The target is a HypC/HybG/HupF family hydrogenase formation chaperone from the Patescibacteria group. The site of interest spans several of its strands and the neighbouring loops, and the binder is a 121-residue nanobody.

Target sequence: MCLSIPVKILEIKKNKAIVDFIGKKEEVDVQLMPNVKIGDYALISNGFIIKKISAQEAEEIFNVIKPKEGKEEK

Starting nanobody: QVQLQESGGGLVQPGGSLRLSCAASGRTFSNSALSWFRQAPGKEREFVAVADWDIGETFYADSVQGRFTVSRDDAKNTVYLQMNSLKPEDTAVYYCAIRELLSIFSYKDYWGQGTQVTVSA

Predicted complex (target, then binder):
């Protein structure tokens, strides 16, 4: 969990996907889960997609990792 | 920098077993992901397994699930790929790689030189 990052799949390439993370486009490795589709939410570890998750699960994780107003979160 | 050396390849009959080793120098595996890939002649390199020690999980390609197992020996800074029930389709050069994260979404992979596995009657 604490090492896993939620993202949304925007585009799929050969062995990679372009994903959204907090409004920024990033690239991840899809070789562990080649069956992901555009619009899926997923968890990332060490640059790999390791699990598909629901939009609700992504939102819940996102709410935990988001910086709070006036505070640093680690 | 990290250097990787595979060993343990060879010729084996169908149904046999081999254990590959990937020895690392200059770095431990405790905070990394180690991958095994293979490449048969005339084919693209394909994923075999990855051990992700940050989350404590190991992932296998469908074609090897249940037959191959990744393990490690921290004292020797070595990772193993135990290959059981080998088939002619497993014939390939096997590579290990270690992934170094530069940031959450940026990484560099370091590859070994490969070890040949041949499964033939």
């Amino acid at each position: 969990m604490c090492l896993s990052i939620p993202v949304k799949i925007l585009e799929i390439k050969k062995n990679k996907a372009i994903v959204d993370f907090i409004g920024k486009k990033e690239e991840v490795d899809v070789q562990l889960m080649p069956n992901v589709k555009i619009g899926d939410y997923a968890l990332i570890s060490n640059g790999f997609i390791i699990k598909k998750i629901s939009a609700q699960e992504a939102e819940e994780i996102f709410n935990v990792i988001k910086p709070k107003e006036g505070k640093e979160e680690k | 920098q990290v250097q990787l050396q595979e060993s343990g390849g060879g010729l084996v009959q169908p149904g046999g077993s081999l254990r590959l080793s990937c020895a690392a120098s200059g770095r431990t595996f405790s905070n990394s992901a180690l991958s095994w890939f293979r490449q048969a002649p005339g084919k693209e390199r394909e994923f075999v397994a990855v051990a992700d020690w940050d989350i404590g999980e190991t992932f296998y390609a469908d074609s090897v699930q249940g037959r191959f197992t990744v393990s490690r020996d921290d004292a020797k800074n070595t990772v193993y790929l135990q290959m059981n029930s080998l088939k002619p389709e497993d014939t390939a050069v096997y590579y290990c790689a270690i992934r170094e994260l530069l940031s959450i979404f940026s990484y560099k992979d370091y590859w070994g030189q490969g070890t040949q596995v041949t499964v033939s009657a």

The target site mixes hydrophobic residues (I5, V7, F21, V28, L32, F48, I50) with polar and charged ones (K16, D29, S45, N46). Numbering is sequential along each chain, not by an antibody scheme. Every swap is in the binder, and each candidate is compared with the baseline, the best design so far. All structures and binding effects here are computed, not measured.

## Candidate 1: A33S+F105N

A33 in CDR1 rests against target N46, while F105 in CDR3 covers target V7, F21, E26 and V28. Does the A33S+F105N variant lose predicted affinity?

Prediction: Yes, a great deal. No reliable binding arrangement emerges. Taking an aromatic ring off a largely hydrophobic patch is a plausible cause, though A33S may contribute.

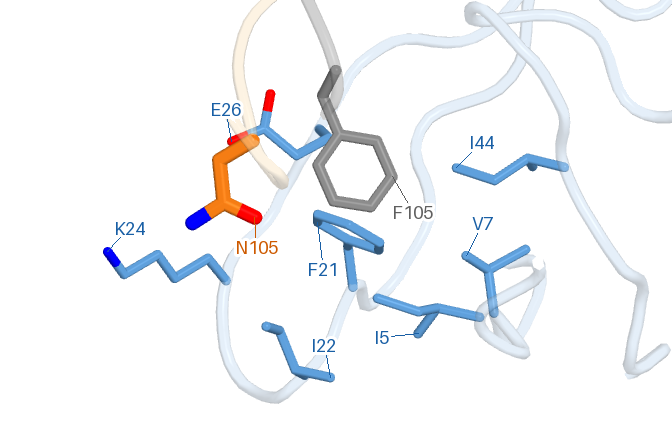
F105N near target V7, F21 and E26, with the old side chain gray, the new one orange and target residues blue. Each close-up shows one of several predicted models, with close polar atoms joined by dashes; the text goes by what most predictions agree on, which may be fewer bonds.

## Candidate 2: F59W+Y107R

F59 in CDR2 lies against target L32 and I50. Y107 in CDR3 hydrogen-bonds to target K16 and touches G47. Can F59W+Y107R be expected to benefit binding?

Prediction: No, it is strongly detrimental. The nanobody's placement becomes uncertain. Arginine may be repelled by target K16, or tryptophan may be too bulky.

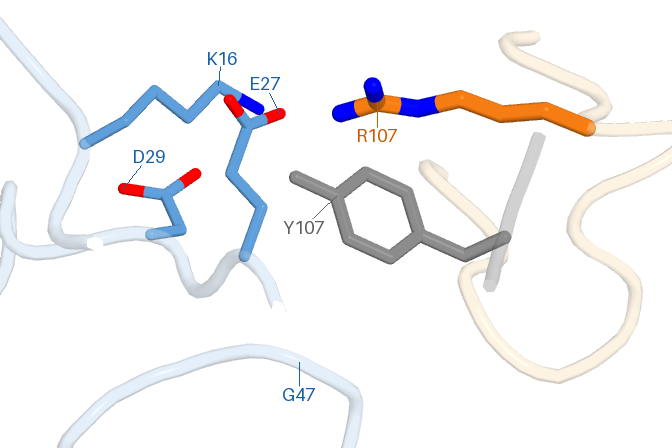
Y107R, superimposed on the baseline pose, near target K16, D29 and G47.

## Candidate 3: S35P+F105I+Y107S

S35 in CDR1 grazes target F48, F105 covers the patch around target F21, and Y107 reaches target K16 and G47. Is modelled binding worse or better with S35P+F105I+Y107S?

Prediction: Much worse. The complex has no dependable geometry. Both aromatic rings are gone and proline could distort the backbone, so the blame may be shared.

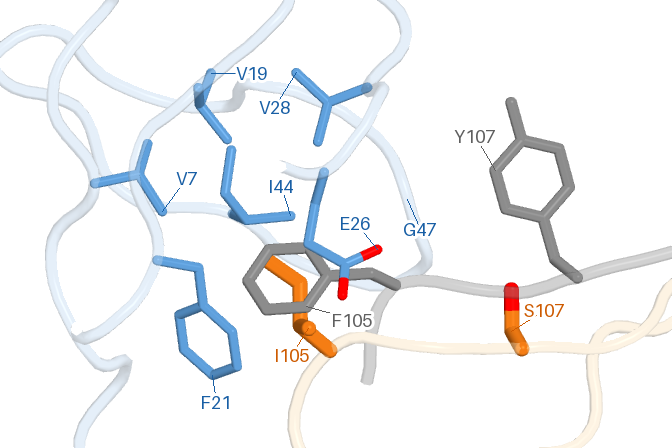
F105I+Y107S beside target V7, F21, V28 and G47.

## Candidate 4: S35Y+I104W+F105H

S35 brushes target F48. In CDR3, I104 touches target I5, and F105 sits on the target's F21 patch. True or false: S35Y+I104W+F105H is expected to cost some binding.

Prediction: True, and the loss is large. No convincing complex forms. Tyrosine and tryptophan may crowd their surroundings, while histidine is a more polar substitute for phenylalanine.

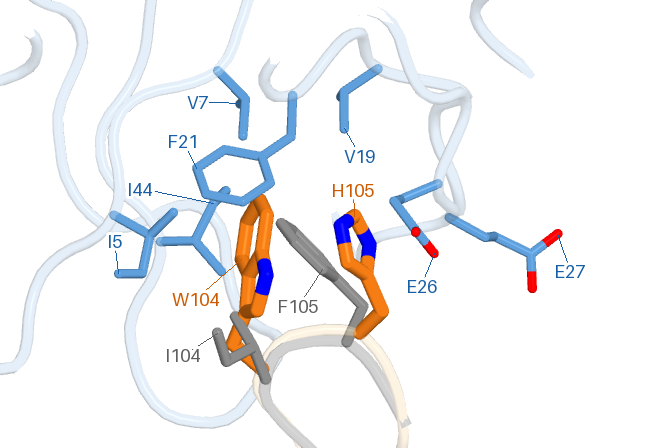
I104W+F105H, overlaid on the baseline pose, with target I5, V7, F21 and E26.

## Candidate 5: R99F+L101S+Y107N

R99 in CDR3 forms a salt bridge with target D29, hydrogen-bonds to the N46 backbone and leans on F48. L101 touches target N46, and Y107 meets target K16 and G47. Does R99F+L101S+Y107N reduce predicted binding?

Prediction: Yes, sharply. The binder cannot be placed reliably. Phenylalanine cannot make arginine's polar bonds, which may matter, but the swaps' effects cannot be separated.

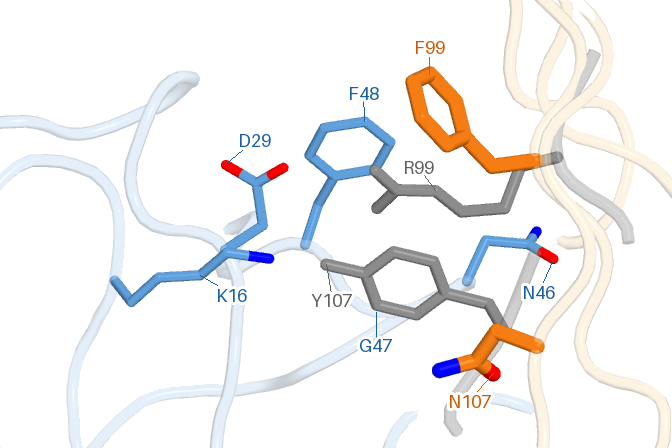
R99F+Y107N, laid onto the baseline pose, near target K16, D29, N46 and F48.

## Candidate 6: D52M

D52 in CDR2 hydrogen-bonds to target S45 and N46. Does the D52M variant lose computed affinity?

Prediction: No, it gains affinity, and D52M enters the baseline. M52 lies against target S45 and N46 and also reaches F48 and I50. Covering these hydrophobic residues probably outweighs the lost hydrogen bonds, especially since burying a charged aspartate means stripping away its water.

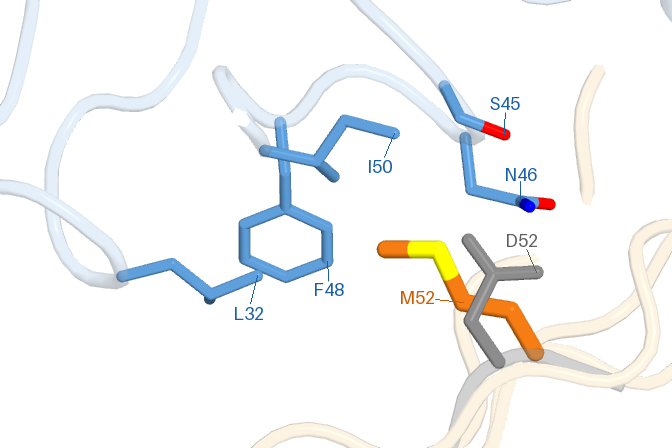
D52M among target S45, N46, F48 and I50.

## Candidate 7: L101K

L101 in CDR3 rests on target N46. Can L101K be regarded as beneficial for modelled binding?

Prediction: No, it is detrimental. K101 finds no lasting contact, R99 loses its salt bridge to target D29, and framework F37 leaves target Q31. New hydrogen bonds from binder F47 and Y107 to the target backbone apparently fail to compensate. One swap can rearrange contacts well beyond its own position.

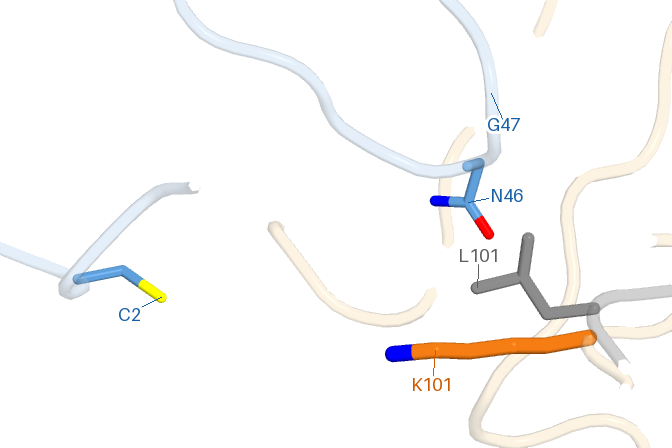
L101K near target C2, N46 and G47.

## Candidate 8: L101M+I104L

L101 contacts target N46, while I104 only skims target I5 in this baseline. Is predicted binding worse or better with L101M+I104L?

Prediction: Better, and both swaps are carried forward. M101 keeps the contact with target N46, and L104 settles more firmly against target I5. These side chains stay hydrophobic but change shape, which may improve the fit. Either swap could be responsible.

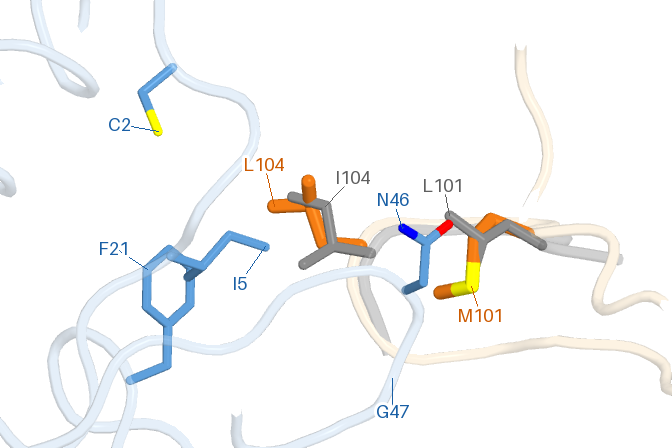
L101M+I104L with target I5, F21 and N46.

## Candidate 9: L34V

L34 in CDR1 has no consistent contact with the target. True or false: L34V would cost some predicted binding.

Prediction: False; binding stays about the same. V34 also makes no steady contact, so this conservative change probably matters little to the interface. The baseline keeps L34.

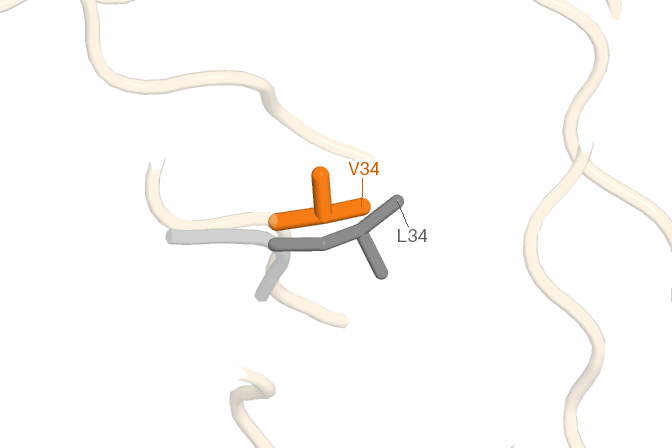
L34V, with no target residue close enough to draw.

## Candidate 10: R99L

R99 links the binder to target D29, F48 and the N46 backbone. Does R99L reduce computed binding?

Prediction: Yes, severely. No trustworthy pose remains, and this time the swap stands alone. Leucine offers hydrophobic surface but no charge or side-chain hydrogen bonds, suggesting that arginine's polar interactions are central here.

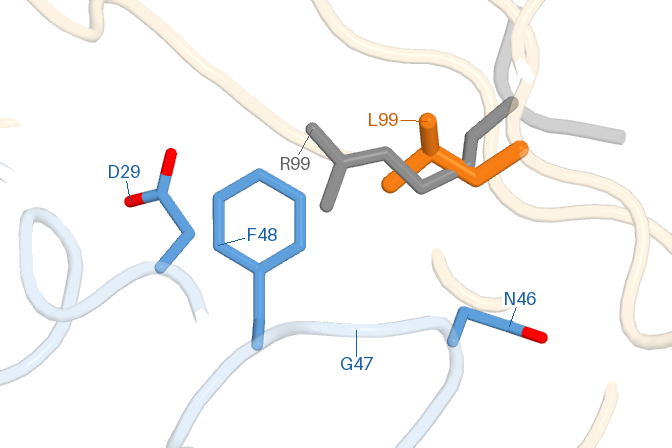
R99L beside target D29, N46 and F48.

## Candidate 11: F59K+L104K+Y107N

F59 contacts target L32 and I50, L104 meets target I5, and Y107 engages target K16 and G47. Does the F59K+L104K+Y107N variant lose predicted affinity?

Prediction: Yes, by a wide margin. Both lysines keep the old partners, and K59 adds a hydrogen bond to the target's I50 backbone, but N107 has no stable contact. Charge beside hydrophobic surfaces and the missing tyrosine are both plausible costs.

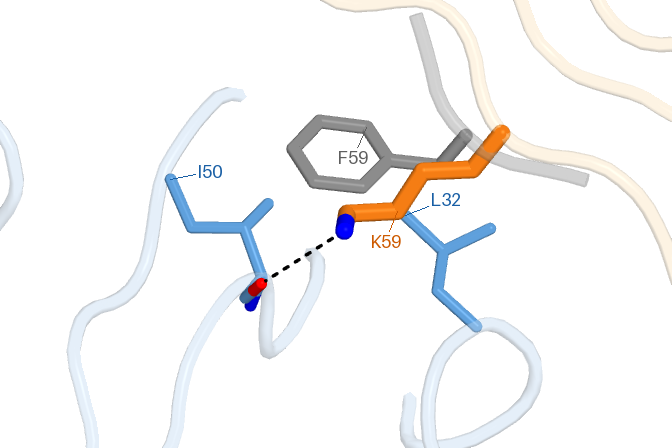
F59K against target L32 and I50.

## Candidate 12: D54N

D54 in CDR2 hydrogen-bonds to target N46. Can D54N be expected to help the binder engage the target?

Prediction: No, it makes little difference. N54 keeps that bond and adds one to target S45, so the negative charge seems dispensable. The extra bond may merely replace one with water. D54 stays in the baseline.

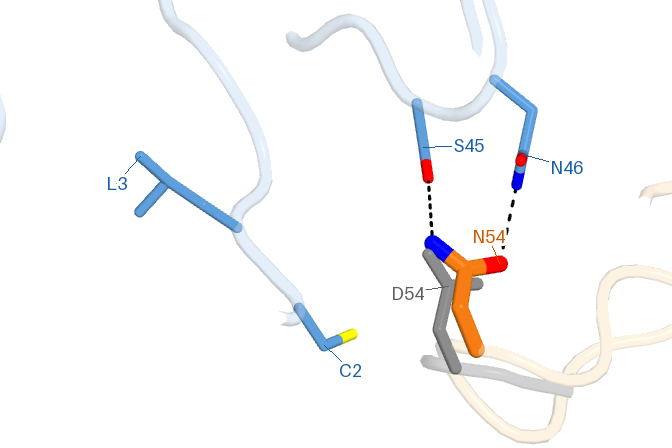
D54N near target S45 and N46.

## Candidate 13: R99Y

R99 pairs with target D29, bonds to the N46 backbone and touches F48. Is modelled binding worse or better with R99Y?

Prediction: Far worse. The nanobody has no well-defined position on the target. Tyrosine is large and can donate a hydrogen bond, but that apparently cannot replace arginine's charge and geometry.

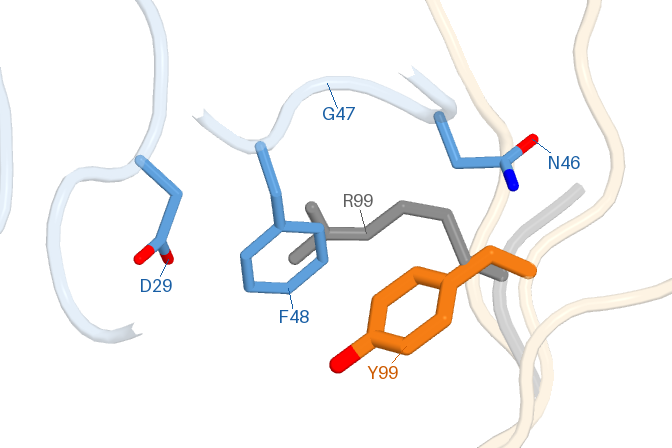
R99Y with target D29, N46 and F48.

## Candidate 14: F59Y+R99K+F105I

F59 sits on target L32 and I50, R99 pairs with target D29, and F105 covers the target's F21 patch. True or false: F59Y+R99K+F105I would cost some computed binding.

Prediction: True, much is lost. Y59 keeps its partners, but K99 misses the salt bridge and lies near the like-charged target K16. I105 touches target I5, F21 and E26 but not V7 or V28. Other contacts shift too, with Y107 losing its bond to target K16. Positive charge alone may be insufficient at position 99, though R99K is not tested separately.

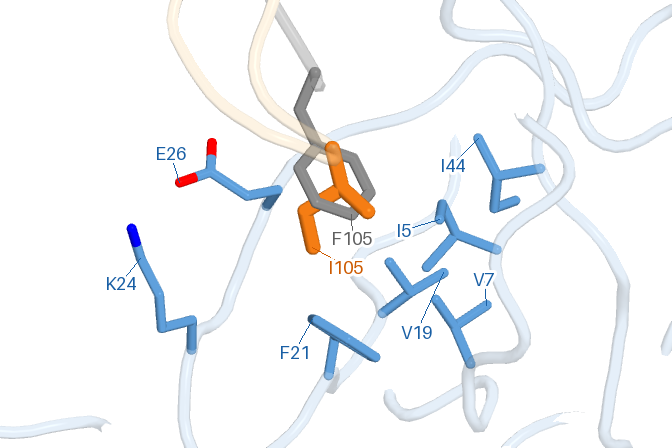
F105I among target I5, V7, F21 and E26.

## Candidate 15: F29V+S32H+L102Y

F29 and S32 in CDR1 and L102 in CDR3 make no sustained contact with the target. Does F29V+S32H+L102Y reduce predicted binding?

Prediction: No, it increases it, and all three swaps join the baseline. None of the new residues steadily touches the target, so their contacts do not explain the gain. An effect on loop shape is possible.

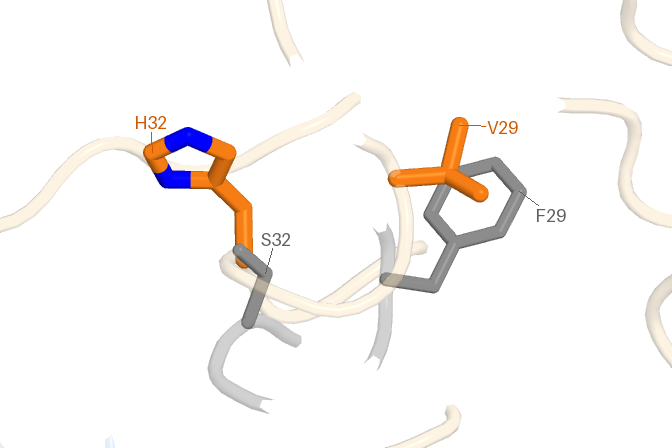
F29V+S32H, with no target residue near enough to show.

## Candidate 16: F59M+R99W+F105K

F59 meets target L32 and I50, R99 engages target D29, N46 and F48, and F105 lies on the target's F21 patch. Does the F59M+R99W+F105K variant lose modelled affinity?

Prediction: Yes, heavily. No credible binding arrangement remains. Likely contributors are tryptophan's inability to form the salt bridge and lysine's charge on a mostly nonpolar patch.

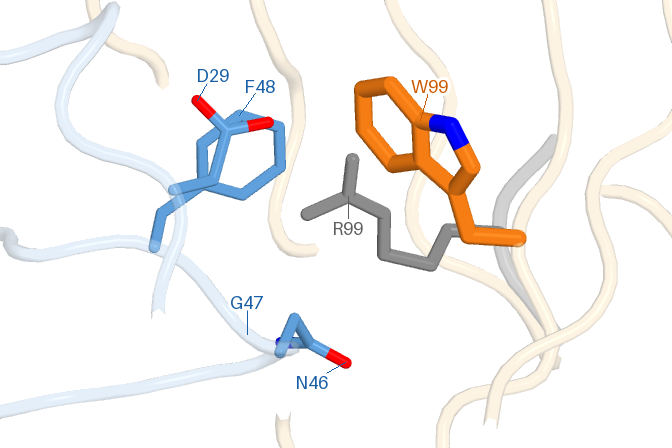
R99W, superimposed on the baseline pose, near target D29, N46 and F48.

## Candidate 17: D54T+R99W+Y107L

D54 bonds to target N46, R99 pairs with target D29, and Y107 bonds to target K16. Can D54T+R99W+Y107L be regarded as beneficial for predicted binding?

Prediction: No, it is very damaging. The binder's position is unresolved. W99 cannot form the salt bridge and L107 cannot make tyrosine's hydrogen bond, which probably hurts. The share due to D54T is unknown.

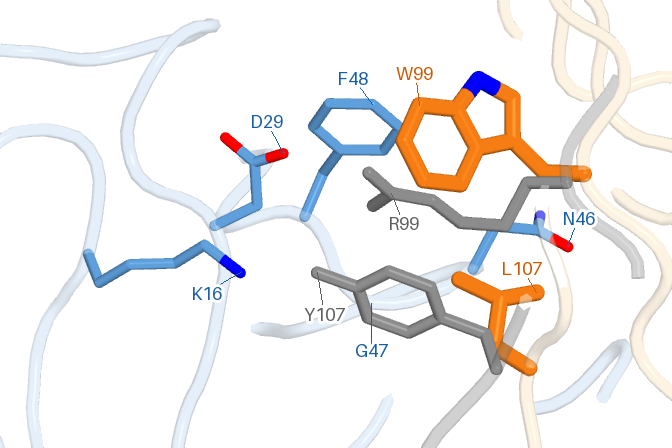
R99W+Y107L, overlaid on the baseline pose, with target K16, D29, N46 and G47.

## Candidate 18: L104F+F105N

L104 now touches target I5 and F21, while F105 covers target V7, F21, E26 and V28. Is computed binding worse or better with L104F+F105N?

Prediction: Worse. F104 contacts target F21, E26 and I44, N105 hydrogen-bonds to the target's E27 backbone, and Y107 slips off target G47. The ring at 104 may partly replace the one lost at 105, which would fit the milder loss than with A33S+F105N.

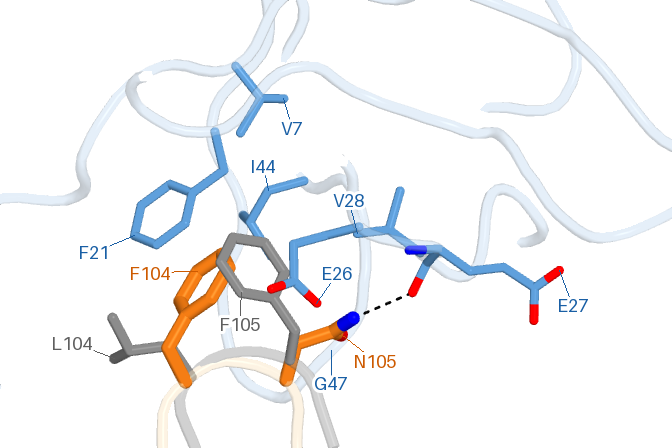
L104F+F105N beside target F21, E26, E27 and I44.

## What this target wants

The best design is candidate 15, which carries F29V+S32H+D52M+L101M+L102Y+I104L. It is predicted to bind far better than the starting nanobody, with a confidently modelled interface.

Final sequence: QVQLQESGGGLVQPGGSLRLSCAASGRTVSNHALSWFRQAPGKEREFVAVAMWDIGETFYADSVQGRFTVSRDDAKNTVYLQMNSLKPEDTAVYYCAIREMYSLFSYKDYWGQGTQVTVSA

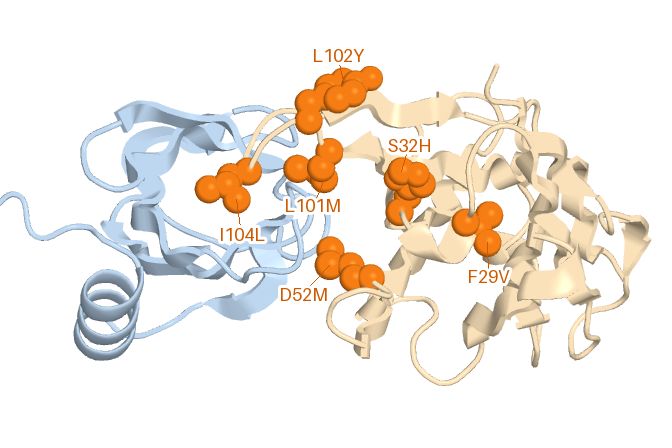
The whole final complex, with the target pale blue, the binder pale orange and side chains that differ from the start as orange spheres.

The predictions most clearly favor arginine at binder position 99, facing target D29 and the N46 backbone. They also favor F105 on the hydrophobic patch around target F21, Y107 beside target K16, and F59 on target L32 and I50, although those three are only changed alongside other swaps. Framework residues F37, E44 and F47 contact target Q31, K14 and L32 respectively, but their importance is untested.

Around this core, the predictions favor flexible hydrophobic side chains in the binder: methionine at 52, reaching target F48 and I50, and M101 together with L104. Position 54 accepts aspartate or asparagine, and V29, H32 and Y102 help as a group. The predictions argue against replacing R99, placing lysine at 101, or combining swaps that remove F105 or Y107.